Designing a minibinder against a DUF1499 domain

A methionine sits amid the site on this target, a DUF1499 domain-containing protein from the TACK group, on a helix that runs beside an exposed, largely acidic strand. The binder has 88 residues.

Target sequence: MAYLRDEKEKLEIDFSLGKVWAAISKAVKELEWTIQEQNNSDYKLKIKTKPGFLAYSSIFHIEVNSVDENKTHMTVYAETPVTTITAMADFGRTRDRIDRFIEALAKQMNKEKNKQLTAQKNTDNKDKEHSHQ

Starting binder: NDTIVEIPLPNSRGDIYSLKVESLGDLIYLITLSFEGERFSAIVPKDDEGLERAVDRVIARVFADDSDEERKERAREELLEFLREALQ

Predicted structure:
């Protein structure tokens, strides 16, 4: 008999929707997971993880929406089919995959913040050069 | 994934939430609040305003059923002060 194991997490991310949306794709690429479906109008993704040892892939359903200009809400719903044989060995695996995704996403947000700071520095230098001549 | 703070947060009903704060690089915190299998996470910039926003979100969730506004404000101030010290 097969069962469906699922886990859910809600996130609030202090970055704009566009930056978060782009960062999800980069996090998925870093994890070497597969985007199965992508809806750019509704900001919904269906992602398939790599299978584990004696384990099926998880399917992630991700929904993203703007709270305001610099705050984004995300839900992650992950489900993993398990058999009676694998159910005990799969304890915590779906939650671990969510944790890996969130860490990968947070690393991408750190890179995005660094790009913002670098772009600010370059813009400030250009403004000073024009102003002082 | 360098610096980890992990503490229990009881509300007035005696429910004990778990709060974890992780430093994932130089510029962001990852904050995770857990209770009975439910999880909420926040990704905020590493600055005082980002930390205040994270604390506000945590207090709103831990004390969602608490009508005592003075208790919630005291808890907010205590948590914020603790995290400022712990994350230096």
């Amino acid at each position: 008999m097969a069962y469906l194991r699922d886990e859910k997490e809600k996130l609030e991310i202090d970055f704009s929707l566009g930056k978060v949306w782009a960062a999800i794709s980069k996090a998925v690429k870093e994890l070497e997971w597969t985007i199965q479906e992508q809806n750019n109008s509704d900001y919904k993704l269906k992602i398939k993880t790599k299978p584990g040892f004696l384990a099926y892939s998880s399917i992630f359903h991700i929904e993203v929406n703007s709270v305001d200009e610099n705050k984004t809400h995300m839900t992650v719903y992950a489900e993993t089919p398990v058999t009676t044989i694998t159910a005990m060995a799969d304890f915590g695996r779906t939650r671990d995959r969510i944790d890996r995704f969130i860490e990968a996403l947070a690393k991408q947000m750190n890179k995005e913040k660094n790009k913002q700071l670098t772009a600010q520095k370059n813009t400030d230098n250009k403004d000073k050069e024009h102003s002082h001549q | 994934n360098d610096t980890i703070v992990e503490i229990p947060l009881p509300n007035s009903r005696g429910d004990i939430y778990s709060l974890k704060v992780e430093s994932l690089g130089d510029l962001i915190y990852l904050i995770t609040l857990s209770f009975e299998g439910e999880r909420f996470s926040a990704i905020v910039p590493k600055d005082d305003e980002g930390l205040e926003r994270a604390v506000d979100r945590v207090i709103a969730r831990v004390f969602a059923d608490d009508s005592d506004e003075e208790r919630k404000e005291r808890a907010r101030e205590e948590l914020l002060e603790f995290l400022r010290e712990a994350l230096q």

At the start, the binder's fourth strand pairs with the target strand from Lys10 to Asp14, and binder Ile28 and Ile43 touch that methionine, Met109. All structures and effects here are computed by structure prediction, not measured. Each mutant changes the binder and is compared with the reference, the best design so far.

1. Are glutamate 22 to serine and isoleucine 28 to arginine deleterious to binding? Yes, severely, in the prediction, which finds no reliable placement for the binder. Glu22 lies near the like-charged target Glu103, while Ile28 rests against target Phe15, Met109 and Asn110. A charge in that largely greasy spot is the likelier culprit, though neither substitution is tested alone.

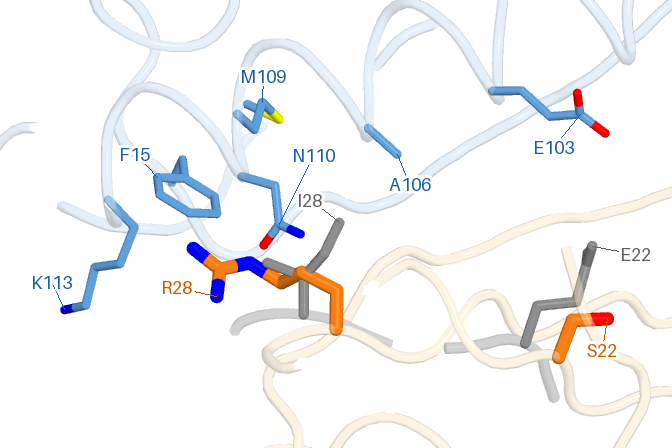
Isoleucine 28 to arginine and glutamate 22 to serine near Phe15, Glu103 and Met109, with old side chains gray, new ones orange and target residues blue. The close-ups each come from a single predicted structure, whose polar contacts are dashed; the description keeps to bonds found in a majority of the models.

2. Is isoleucine 43 to alanine, with arginine 61 to alanine, favourable or unfavourable? Strongly unfavourable, as modelled, with no dependable pose. Ile43 nestles among target Ile13, Leu105, Ala106 and Met109, and Arg61 forms a salt bridge with target Glu12. Alanine probably leaves the hydrophobic patch unfilled, and it cannot pair with a charge.

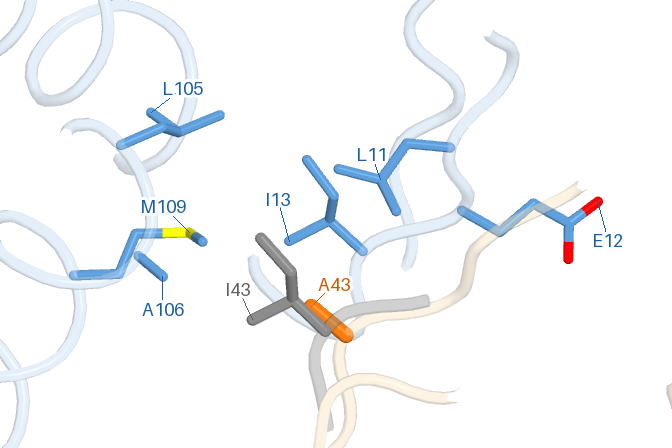
Isoleucine 43 to alanine beside target Ile13, Leu105 and Met109.

3. Do aspartate 26 to glutamate, isoleucine 43 to asparagine, valine 44 to alanine and arginine 57 to leucine improve or spoil binding? They are predicted to spoil it badly, leaving the pose uncertain. In the reference, Asp26 makes a backbone hydrogen bond to target Asn110, Val44 touches target Asp14, and Arg57 bridges target Glu12 and Asp14. Losing those salt bridges or burying a polar Asn43 could each be costly.

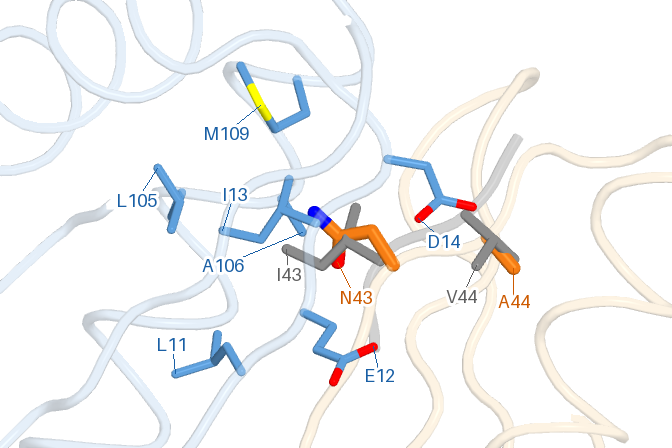
Isoleucine 43 to asparagine and valine 44 to alanine, laid onto the earlier pose near target Ile13, Asp14 and Met109.

4. Does phenylalanine 40 to tryptophan, with isoleucine 43 to lysine, raise binding? No, predicted binding falls steeply, and no trustworthy complex emerges. Phe40 lies against target Glu12, where tryptophan adds bulk, and Lys43 would bring a charge into the hydrophobic patch. The shared loss of Ile43 in mutants 2 to 4 suggests that it matters, although it never changes alone.

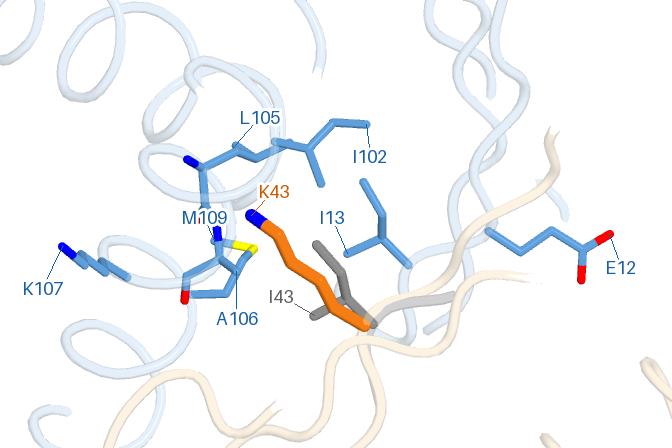
Isoleucine 43 to lysine, laid onto the earlier pose near target Ile13, Leu105 and Met109.

5. Do asparagine 1 to methionine, leucine 30 to lysine, phenylalanine 35 to arginine and alanine 42 to serine push affinity up or down? Up, by the prediction, and this mutant becomes the reference. Asn1 only grazes the target, whereas Met1 leans on target Glu103 and makes a backbone hydrogen bond to it. Lys30 keeps leucine's contact with target Ile102 and adds a salt bridge to target Glu9, suiting a spot both greasy and acidic. Positions 35 and 42 make little or no contact, and the credit cannot be divided.

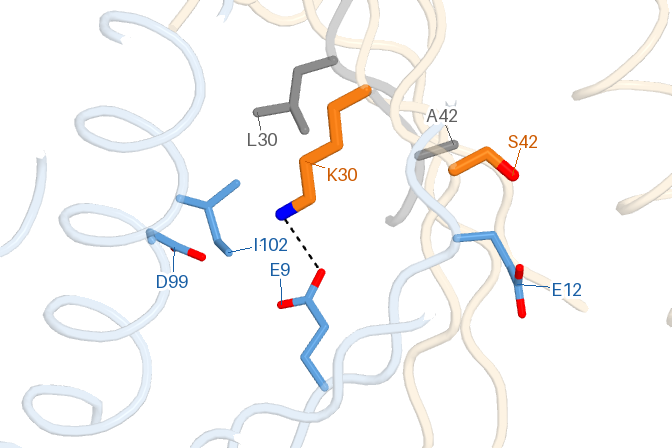
Leucine 30 to lysine and alanine 42 to serine near target Glu9, Glu12 and Ile102.

6. Is arginine 57 to tyrosine deleterious? Yes, the model expects weaker binding. At this position on the binder's first helix, tyrosine still touches target Glu12 but loses the salt bridge to target Asp14. Positive charge seems worth having here, even with target Lys71 nearby.

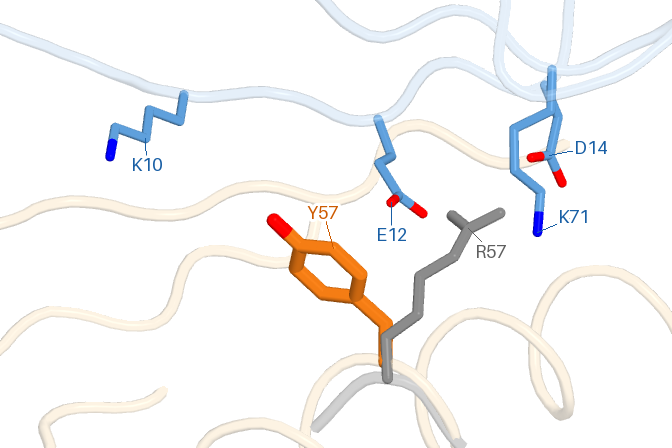
Arginine 57 to tyrosine beside target Glu12, Asp14 and Lys71.

7. Are methionine 1 to arginine, lysine 30 to leucine, serine 41 to asparagine and valine 44 to asparagine favourable or unfavourable? Very unfavourable for predicted binding. Arg1 pairs with target Glu103, Asn44 hydrogen-bonds to target Asp14, and Asn41 keeps serine's contacts. However, Leu30 gives up target Glu9, and binder Arg39 loses its backbone pairing with target Lys10. These changes do not readily explain so large a drop.

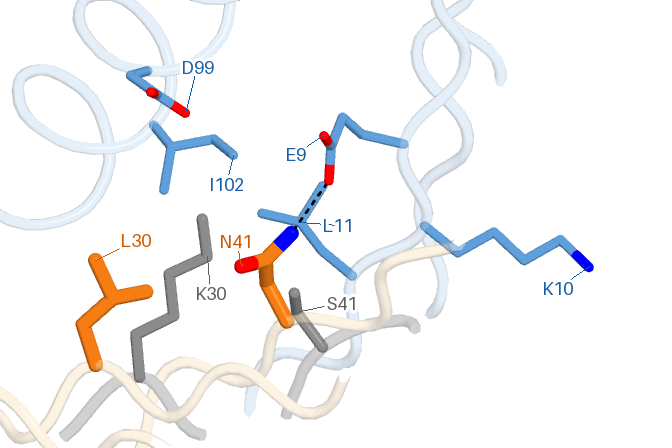
Serine 41 to asparagine and lysine 30 to leucine near target Glu9, Leu11 and Ile102.

8. Does glutamate 73 to alanine improve or spoil binding? It seems to do neither in the model, so the reference stays. Neither side chain, on the binder's second helix, makes lasting contact with the target.

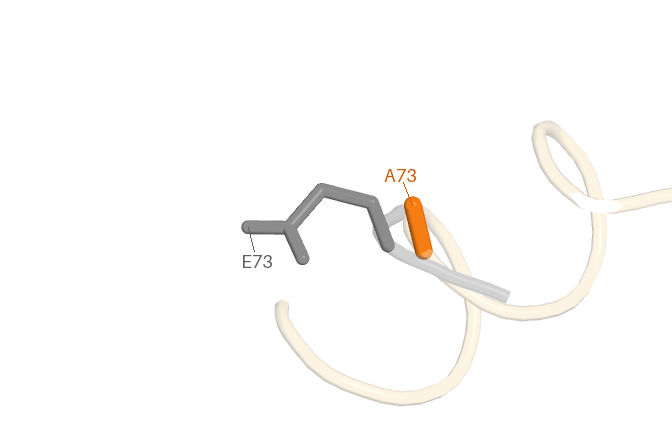
Glutamate 73 to alanine, with no target residue close enough to draw.

9. Does lysine 30 to tyrosine, with threonine 32 to valine, raise binding? No, it sharply lowers predicted binding. Tyr30 loses both target Glu9 and Ile102, and Val32 loses threonine's faint touch on Glu9. The pose shifts, moving binder Leu27 from target Lys113 and Asn114 toward Phe15 and Met109. A rigid ring may not fit where a flexible chain does.

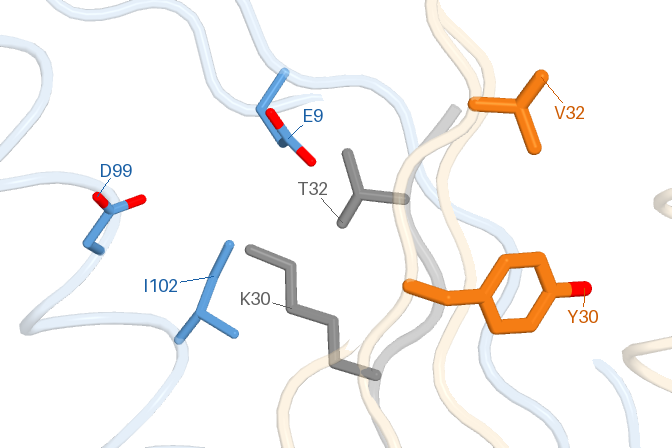
Lysine 30 to tyrosine and threonine 32 to valine near target Glu9, Asp99 and Ile102.

10. Do arginine 53 to serine and glutamate 78 to arginine push affinity up or down? Predicted affinity goes up, making this the new reference. Arg53 pairs with target Asp14 but sits near the positive target Lys71. Ser53 hydrogen-bonds to Asp14 without that repulsion, a plausible benefit. Position 78 stays clear of the target, though an indirect contribution remains possible.

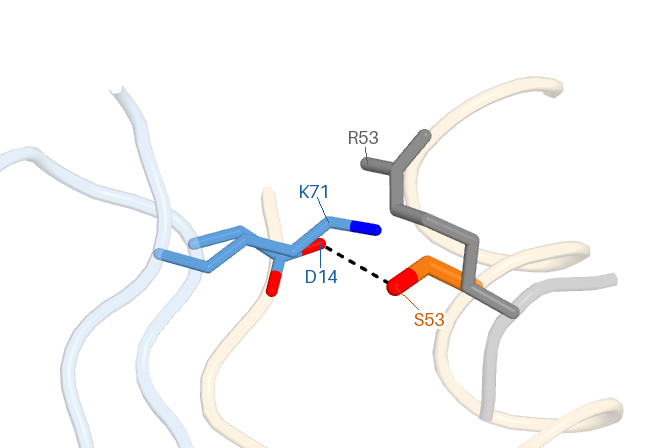
Arginine 53 to serine beside target Asp14 and Lys71.

11. Are serine 41 to threonine and arginine 57 to leucine deleterious? Yes, computed binding weakens. Thr41 preserves the hydrogen bond to target Glu9 and the strand pairing, but Leu57 loses the salt bridges to target Glu12 and Asp14. As in mutant 6, the missing charge is a likely cause, although binder Lys30 also lets go of Glu9.

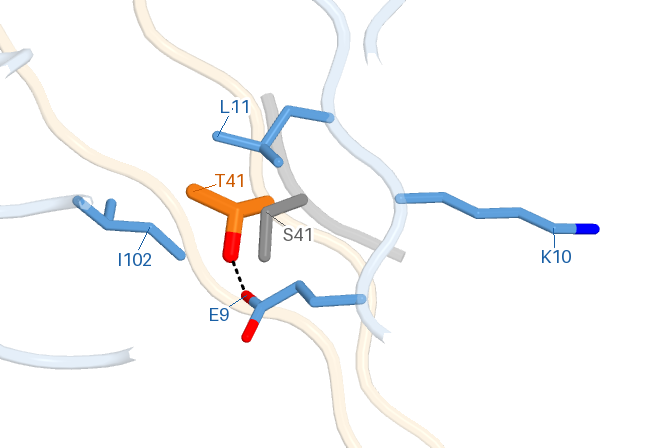
Serine 41 to threonine near target Glu9, Lys10 and Leu11.

12. Is serine 42 to leucine favourable or unfavourable? Unfavourable, the model predicts. Serine only brushes target Glu12, whereas leucine presses against it. Binder Arg57 stops packing there and binder Ser53 loses its bond to target Asp14, so the extra bulk appears to displace useful neighbours.

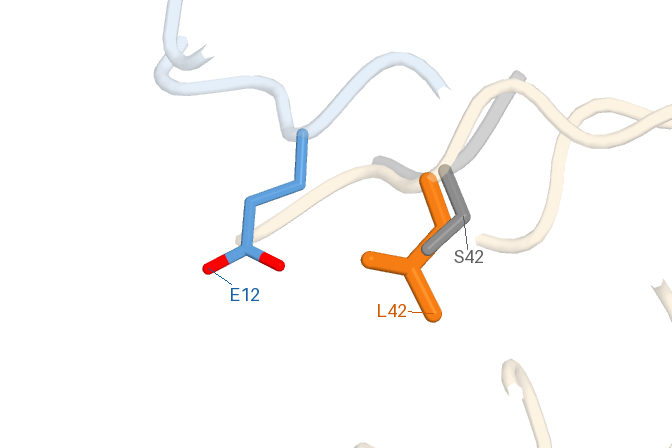
Serine 42 to leucine beside target Glu12.

13. Does isoleucine 28 to methionine improve or spoil binding? It is expected to spoil it. Methionine keeps target Phe15, Met109 and Asn110 and also reaches Ala106, but binder Asp26 and Leu27 lose their backbone hydrogen bonds to Asn110. Branched isoleucine may seat the adjoining loop better.

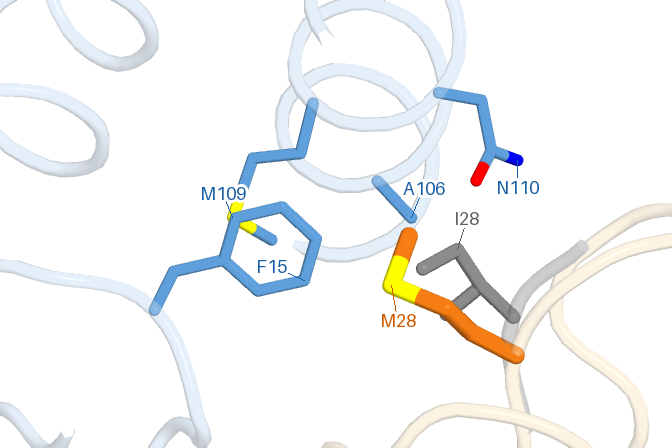
Isoleucine 28 to methionine among target Phe15, Ala106, Met109 and Asn110.

14. Does serine 42 to arginine raise binding? No, modelled binding drops steeply. Arg42 gains salt bridges to target Glu12 and Asp14, but approaches target Lys71, while binder Arg57 loses its bridge to Asp14. The arginines probably compete, and crowding would fit the leucine result too.

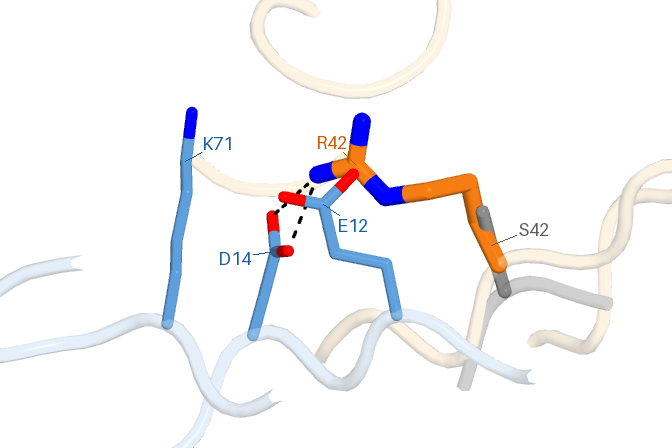
Serine 42 to arginine near target Glu12, Asp14 and Lys71.

15. Does leucine 24 to alanine push affinity up or down? Up, as computed, and this mutant becomes the reference. The loop residue still touches target Ala106. Its backbone hydrogen bond to target Asn110 disappears, but binder Ile28 gains one, and binder Ile43 reaches Ala106. The smaller side chain may let the binder settle against the helix.

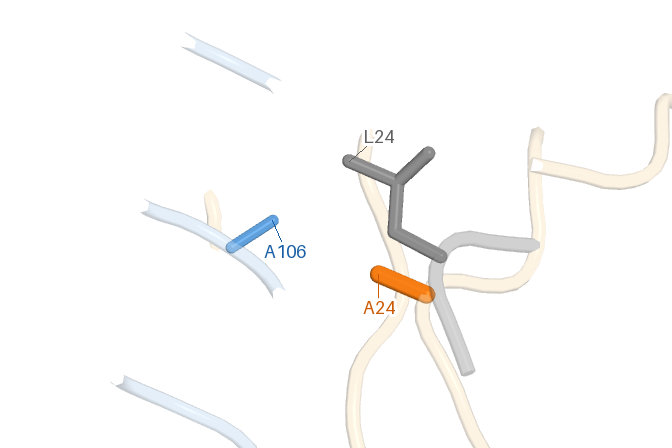
Leucine 24 to alanine beside target Ala106.

16. Are alanine 24 to leucine and phenylalanine 40 to tryptophan deleterious? Yes, predicted binding declines. Leu24 regains its bond to target Asn110 while binder Ile28 loses its own, reversing the previous exchange. Trp40 hardly reaches target Lys10, on which Phe40 rests. Restoring leucine could account for the decline, so tryptophan's share is unclear.

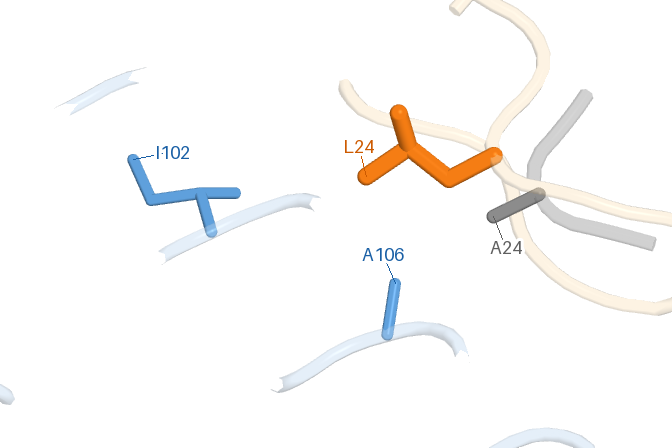
Alanine 24 to leucine near target Ile102 and Ala106.

17. Are alanine 24 to serine, lysine 30 to glutamine, phenylalanine 40 to leucine and serine 41 to isoleucine favourable or unfavourable? Unfavourable, in the prediction. Ser24 adds hydrogen bonds to the target helix backbone, but Gln30 loosens from target Ile102, and Leu40 trades target Lys10 for Glu12. Ile41 reaches Ile102 yet loses serine's hydrogen bond to target Glu9 and backbone pairing with Lys10. Frayed strand pairing may be responsible, though no substitution is isolated.

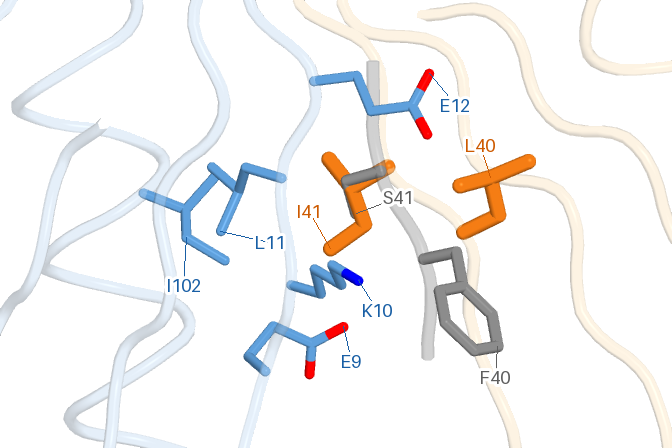
Serine 41 to isoleucine and phenylalanine 40 to leucine near target Glu9, Lys10, Glu12 and Ile102.

The best design is mutant 15, which also carries the substitutions of mutants 5 and 10. Its modelled interface is confident, and it is predicted to bind far better than the start.

Final binder: MDTIVEIPLPNSRGDIYSLKVESAGDLIYKITLSREGERFSSIVPKDDEGLESAVDRVIARVFADDSDEERKERARERLLEFLREALQ

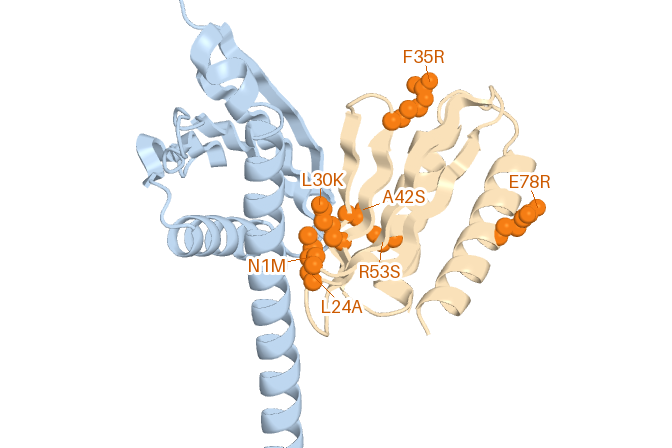
The final complex, with the target pale blue, the binder pale orange and side chains that differ from the start as orange spheres.

What does this target want? The predictions favour a binder strand paired with target Lys10 to Asp14, with Ser41 and Arg39 engaging target Glu9. They favour branched hydrophobic side chains at binder positions 28 and 43 around target Met109, and a loop whose backbone bonds to target Asn110. Small residues suit binder positions 24 and 42. Binder Arg57 supplies the positive charge for target Glu12 and Asp14, while Ser53 and Lys30, the latter against target Ile102, are supported only as parts of combined changes. The predictions argue against polar or charged side chains in the hydrophobic patch, bulk at position 42, an uncharged position 57, and new contacts that displace existing ones.